# Redesigning a minibinder against a DUF3368 domain-containing protein

The target was a DUF3368 domain-containing protein from Pseudomonadota.

Target sequence: MSKSLLVVDSGPLIALAKLGLLGLPGQLFGQVLVPEAVFNECLAQSQCEDAAAIRQAVASGVLCRIPADVPSEEVRATKLDPGETAAIASALARDAEILIDERQGRRSAQALGLQVIGVCGLLLLGKRAGHVQRLAPLMERLCAVGYYISPSLRSGMLAAAGECTD

Starting minibinder: MSELLKRFKEAYAEMSQILKNGPVPDEDDREWFQSVLNILERMIKRLKEAAKEEEGGGGDEEEDEEERRR

Backbone model:
Amino acid sequence: MSKSLLVVDSGPLIALAKLGLLGLPGQLFGQVLVPEAVFNECLAQSQCEDAAAIRQAVASGVLCRIPADVPSEEVRATKLDPGETAAIASALARDAEILIDERQGRRSAQALGLQVIGVCGLLLLGKRAGHVQRLAPLMERLCAVGYYISPSLRSGMLAAAGECTD
Amino acid sequence: MSELLKRFKEAYAEMSQILKNGPVPDEDDREWFQSVLNILERMIKRLKEAAKEEEGGGGDEEEDEEERRR
């Protein structure tokens, strides 16, 4: 198991709940941290089944709920939503990597020096590590819940996973 | 070298090749591949460090340390 820390944003966490893969980040990063603001957003924004899965993942220790870190002026200046702000502040405080998909959030995190991964990247690493059997059906399910994956990115991801697609 | 380290090194090489020689991705797709490569490189480094610790830290030079006088 890796000794790394991963801080997660709410959108990716809800997506992982929908895929039944809330355990995947911890199989890749060692410890997975959910700031209070992110946890509250997940409960407010998700369907009952997804919220229940996230609560259970916290209760079982799969996800580690953490108190808010005070964002620096640089982080506040990004004007991101509270969950993204909390995730970035917490990741900076711990020199952690960050799981975040929203475009402005990713760019802001990168500009502040964080290493960023999205849900699709996490799934690919899960496949290569042997924790995911097939990437293609999971990508289809992500698209069904609102993710856009360009044809060229889809092809590249499946090639990197060792999977052929139509 | 652990099986996970081997898998991640292979993934890194394959993704690097896709970024370099695959269909020309737009800027967002290129950034996506690069961000995954960056994290994969960090994971590979951590796995290499863990593997060295498992072998008793500097196993190749352990006899030299044992023979040194204090």

Every structure and binding effect described here was predicted by computation, not measured.

## I39Y

The I39Y swap was predicted to destabilize the complex severely. On the binder's second helix, I39 had packed against target F29, E97 and Q115 to I117. Tyrosine kept those neighbours and added hydrogen bonds to E97 and the Q115 backbone, but binder M43 lost target L28 and F29, and binder E14 lost its salt bridge to target R128. The ring may have been too bulky to seat without disturbing the surrounding interface.

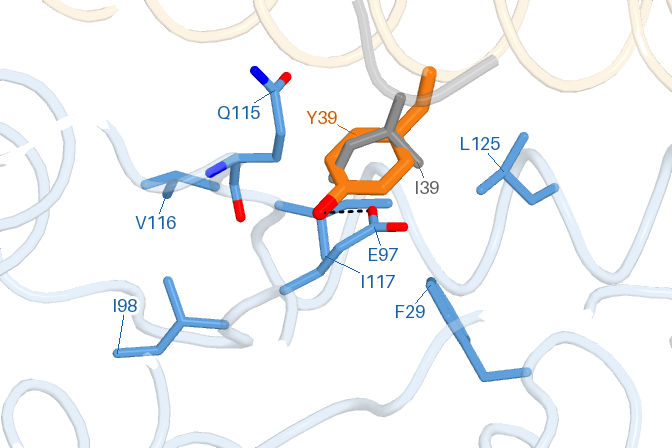
I39Y near target F29, E97 and Q115 to I117, with the old side chain gray, the new one orange and target residues blue. These views use one predicted model apiece and draw its polar contacts as dashes; the discussion ignores those that don't recur across predictions.

## I39K

With I39K, predicted affinity fell sharply. The lysine variant could not be placed reliably, so its contacts were unknown. A flexible, charged side chain was plausibly a poor substitute for isoleucine against target F29 and I117.

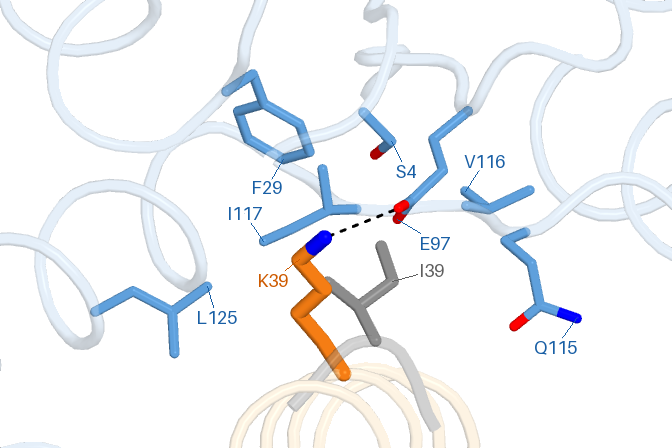
I39K with target F29, E97 and I117.

## V24I

Relative to the starting design, V24I strengthened the predicted association and became the current lead. In the loop between the binder's helices, valine had made no lasting contact, whereas isoleucine grazed target S152 and G156. On the second helix, binder W32 gained target G118, F33 reached target M157, and S35 hydrogen-bonded to the target's V116 backbone. The benefit may have come largely from that helix settling more closely.

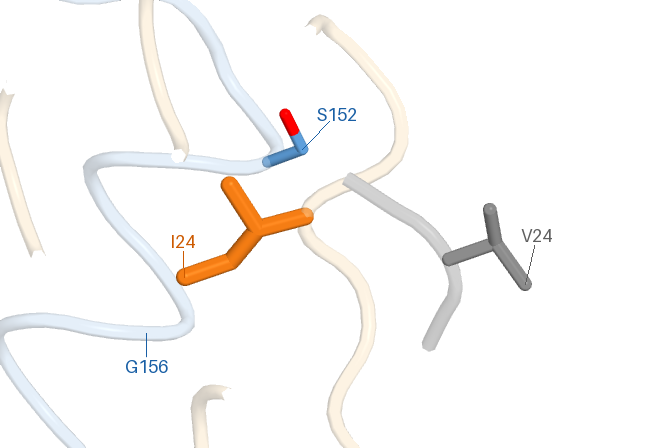
V24I near target S152 and G156, with the old binder superimposed on the new pose.

## E14I, I24R, D28E and R46S

Together, E14I, I24R, D28E and R46S destabilized the modelled complex. On the first helix, I14 traded the salt bridge with target R128 for packing on A159 and A160, although binder E10 picked up that arginine. Binder R24 and S46 made no lasting contact, the latter giving up target S4 and the E97 salt bridge. Binder E28 paired with target R103 but no longer R107. Lost charge pairing was a plausible cost, though no swap could be singled out.

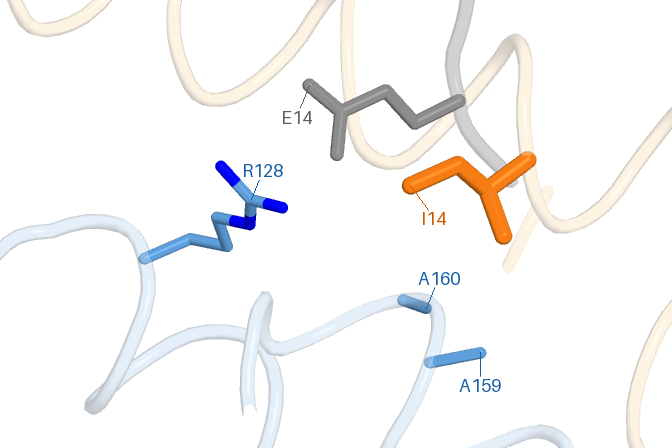
E14I with target R128, A159 and A160.

## R7M, A11S, D28E and R46M

Under R7M, A11S, D28E and R46M, computed affinity dropped steeply. Binder M7 still lay against target A129 but lost the hydrogen bond to its backbone, while S11 added one to target R128. Binder E28 again kept only target R103, and M46 packed on target S4 without pairing with E97. Both variants lacking binder R46 had now fared worse, suggesting that its charge mattered, without proving it.

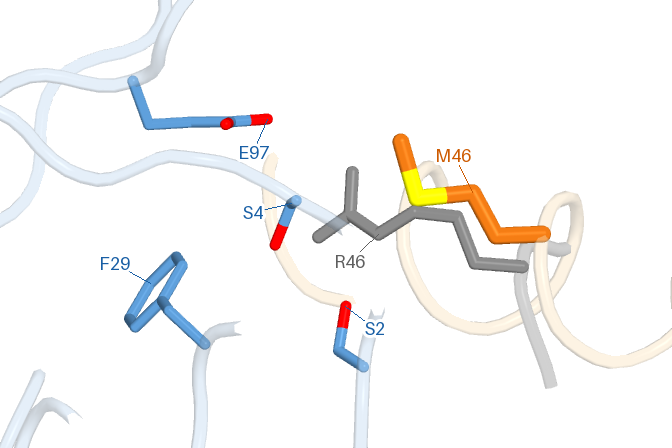
R46M with target S4, F29 and E97.

## I39F

Compared with the current lead, I39F greatly weakened the predicted association. Phenylalanine kept target F29 and I117 and reached L125, but left E97, Q115 and V116. The binder's F33 and S35 also lost the contacts gained with V24I. With tyrosine, lysine and phenylalanine all faring badly, the site seemed to need isoleucine's compact, branched shape as well as its hydrophobicity.

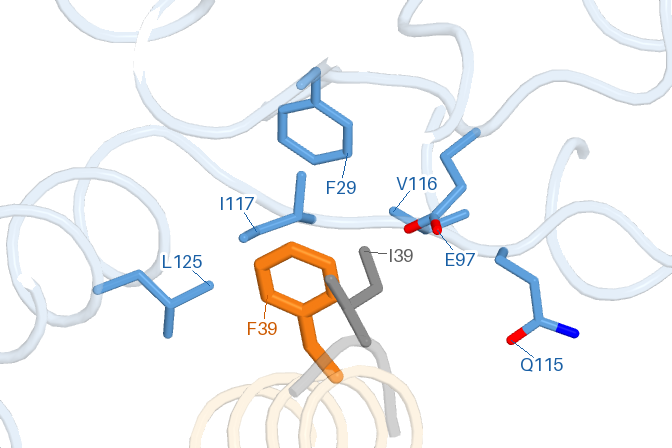
I39F with target F29, I117 and L125.

## S35H

S35H left the modelled complex about as stable as before. Serine had hydrogen-bonded to the target's V116 backbone; histidine instead bonded to R106 and Q110 and packed on Q110 and V116. This looked like an even exchange at a polar spot, and serine stayed.

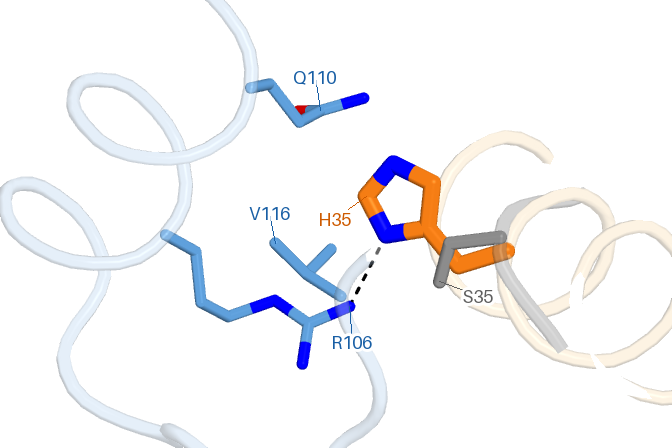
S35H with target R106, Q110 and V116.

## P25D

With P25D, predicted affinity rose, and this variant became the current lead. Both proline and aspartate only brushed target S152, so the direct contact explained little. Nearby, binder P23 settled onto target S155 and G156, and I24 onto L153, although binder W32 lost target C120, G121 and M157. Removing proline's backbone constraint may have let the loop fit better.

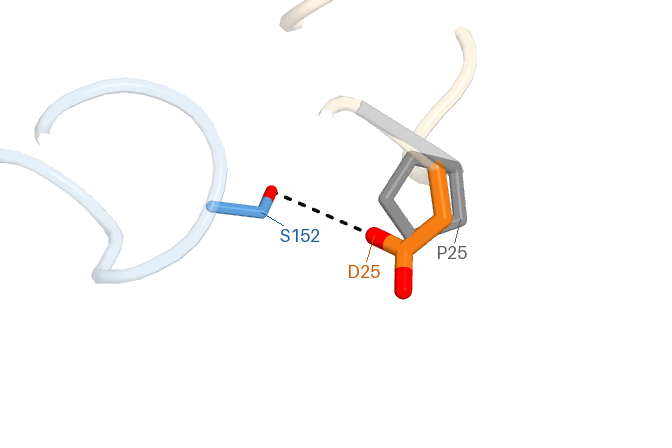
P25D beside target S152.

## P23I, D28E, W32Y and V36T

Against the current lead, P23I, D28E, W32Y and V36T strengthened the predicted association, and all four were carried forward. Binder W32 had packed on target R106, G118 and L153. Tyrosine kept these, added C120 and M157, and hydrogen-bonded to D101 and the backbone of V119 and C120. Its hydroxyl seemed well suited to the polar groups beside this hydrophobic patch.

The other changes were modest. Binder T36 packed on target G121 and L125 as valine had, I23 kept target S155 but not G156, and E28 held target R103 but not R107. Tyrosine was the likeliest contributor, but it was never tested alone.

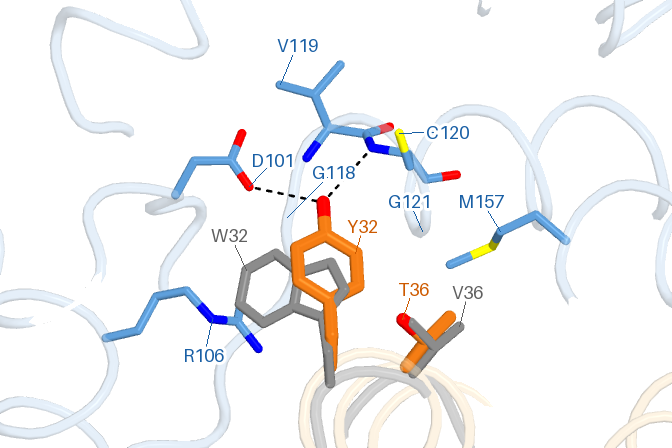
W32Y and V36T with target D101, R106, G118 to G121 and M157.

## E14D

E14D made no appreciable difference to the complex's predicted stability. The shorter acid still formed the salt bridge with target R128, so chain length apparently mattered little. Glutamate was retained.

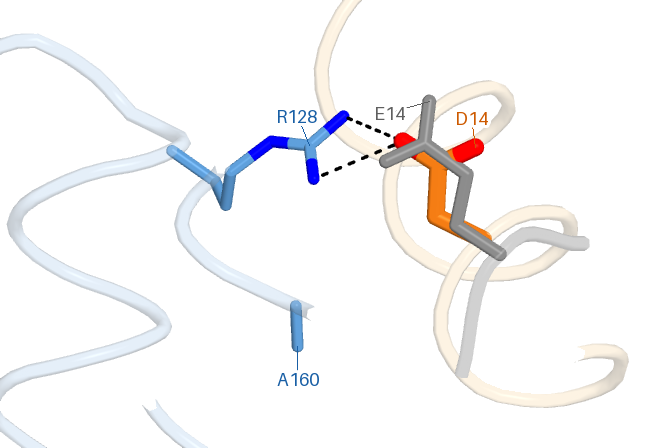
E14D with target R128 and A160.

## L4F, E10Q, E14K and I18Y

Under L4F, E10Q, E14K and I18Y, all on the first helix, modelled affinity fell a long way. Binder F4 still packed on target A129, and Q10 hydrogen-bonded to target R128, which E10 had only grazed. Binder K14 lost the R128 salt bridge and lay against target A160. Binder Y18 shifted from target A159 and A160 to S155, G156 and A159, while the binder's loop lost its packing on S155 and G156. Charge reversal and crowding by the ring were both plausible causes.

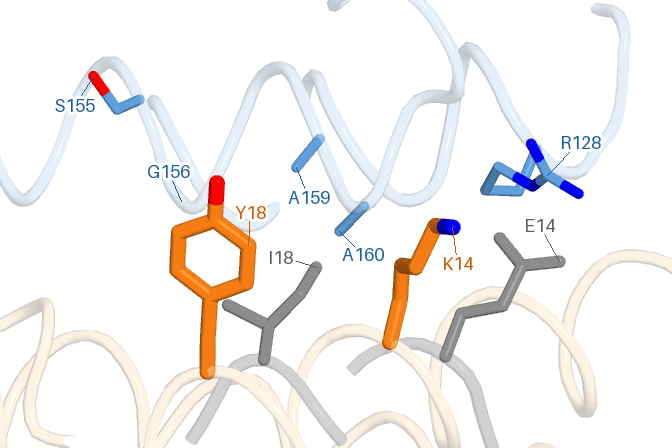
I18Y and E14K with target R128, S155, G156, A159 and A160.

## T36L

Relative to the current lead, T36L hardly altered the predicted association and was not kept. Leucine extended threonine's packing on target G121 and L125 to I117 and M157. However, binder Y32 lost its hydrogen bonds to target D101 and V119, and binder S35 switched from target R106 to Q110. The extra packing may have been offset by those losses.

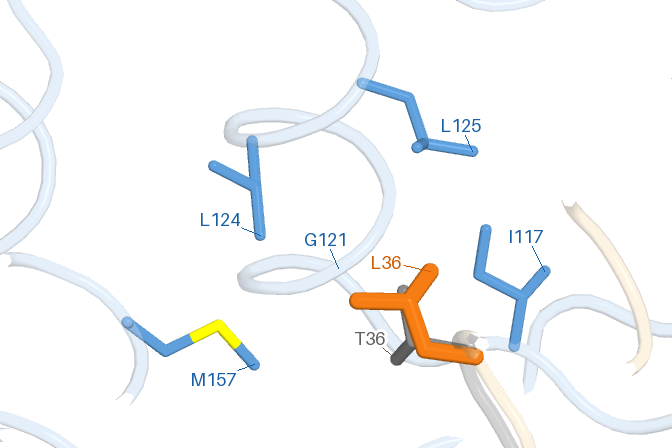
T36L with target I117, G121, L125 and M157.

## I18V

I18V left the computed stability essentially unchanged. Valine preserved the packing on target A159 and A160 and added G156. Either branched side chain appeared adequate against these small residues, and isoleucine remained.

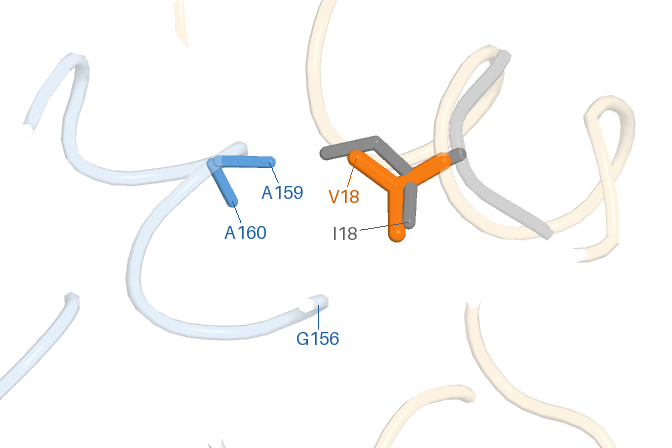
I18V with target G156, A159 and A160.

## F8S, I23H, D25W and D29E

With F8S, I23H, D25W and D29E, predicted affinity declined. Binder S8 gave up target A129, and H23 only skimmed target S155. Binder W25 replaced aspartate's hydrogen bond to target S152 with one to its backbone and packed on S152 and G156. Binder E29 bonded to target S150 and S152 but left L153. Farther away, binder M43 lost target F29 and L125. The scattered losses of packing may have outweighed the new contacts.

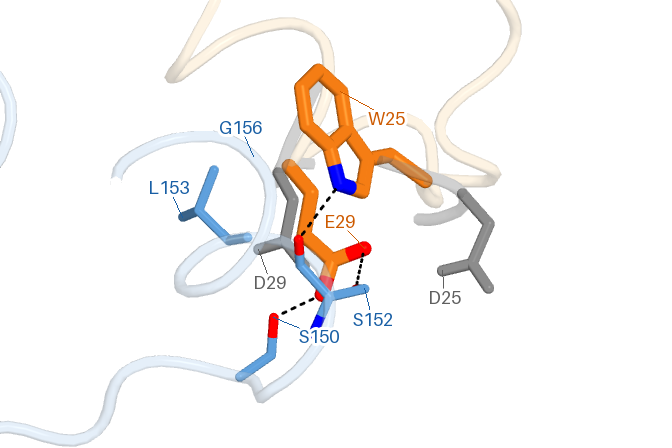
D29E and D25W with target S150, S152, L153 and G156.

## A50L

Compared with the current lead, A50L had no clear effect on the modelled association. Alanine, late in the second helix, had made no lasting contact, and leucine merely brushed target M1. The position seemed too peripheral to matter, so alanine stayed.

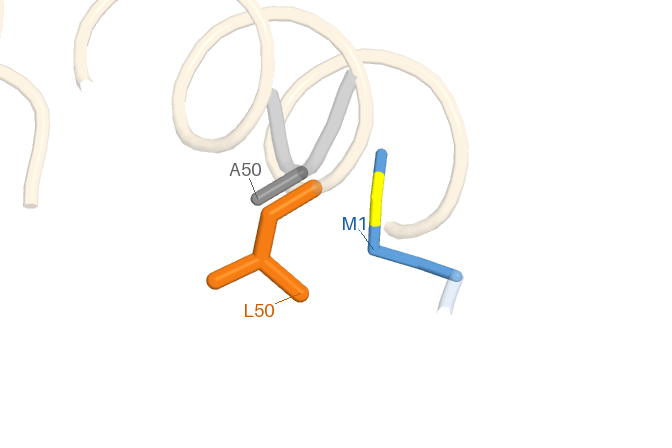
A50L beside target M1.

## F8I, I23H, D29M and Y32Q

The combination of F8I, I23H, D29M and Y32Q was predicted to destabilize the complex greatly. Binder I8 and H23 lost target A129 and S155, respectively. Binder M29 packed on target S152, L153 and G156 but gave up the hydrogen bond to S150. Binder Q32 kept only target R106 and L153, losing all of tyrosine's hydrogen bonds. That was the most extensive loss, though the other swaps may have contributed.

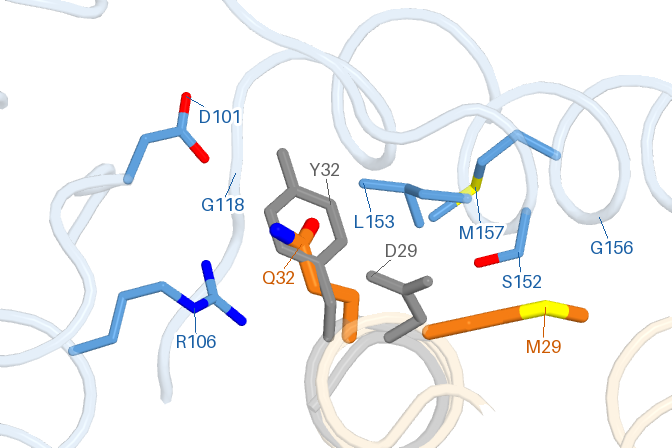
Y32Q and D29M with target D101, R106, S152, L153 and G156.

## E14D, E28D, Y32N and I39F

Under E14D, E28D, Y32N and I39F, computed affinity fell sharply. Binder D14 kept target R128, and D28 paired with target R106 as well as R103. Binder N32, however, made only glancing contact with target R106, G118 and L153. Binder F39 retained isoleucine's neighbours this time, but binder M43 lost target F29. I39F had been very costly alone and E14D neutral, so the phenylalanine was a likely cause, probably compounded by losing tyrosine.

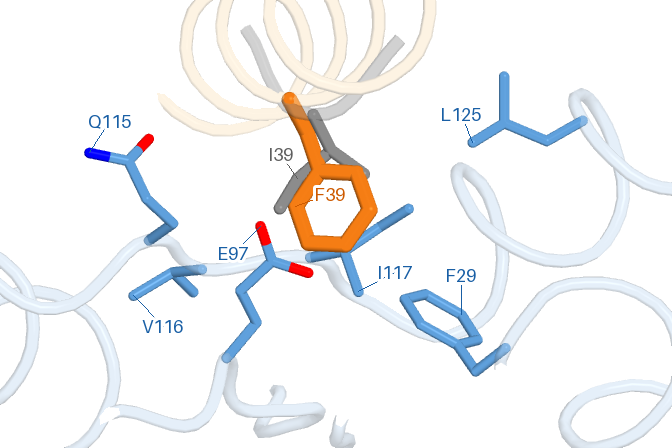
I39F with target F29, E97 and Q115 to I117.

## The final design and what the target wants

The best design carried P23I, V24I, P25D, D28E, W32Y and V36T. It was predicted to bind far better than the start, with a confidently modelled interface.

Final sequence: MSELLKRFKEAYAEMSQILKNGIIDDEEDREYFQSTLNILERMIKRLKEAAKEEEGGGGDEEEDEEERRR

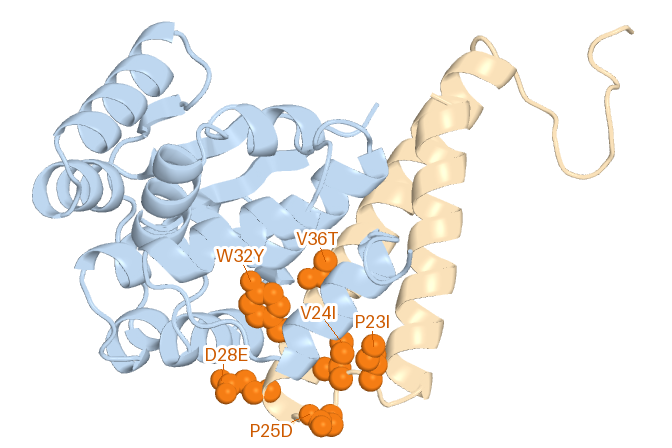
The final complex, with the target pale blue, the binder pale orange and the changed side chains as orange spheres.

The predictions favored an interface anchored on the binder's second helix. The clearest preference was isoleucine at 39, against target F29 and I117, with binder L40 and M43 packing nearby on target L125. Tyrosine at 32 supplied both a ring for packing and hydrogen bonds to target D101 and the adjacent backbone. In the loop, isoleucine at 24 and aspartate at 25 each improved predicted binding alone.

Around this core, the models favored complementary charges, although the evidence came from combined swaps: acids at binder 14 and 28 for target R128 and R103, and arginine at 46 for target E97. Binder 18 accepted isoleucine or valine, 35 serine or histidine, and 36 threonine or leucine, while enlarging 50 brought no predicted gain.

The predictions argued most firmly against aromatics or lysine at binder 39, and more tentatively against amides at 32, loss of the acid at 14, and removal of F8 or R46. New contacts were no guarantee of better predicted binding when they came at the expense of existing ones.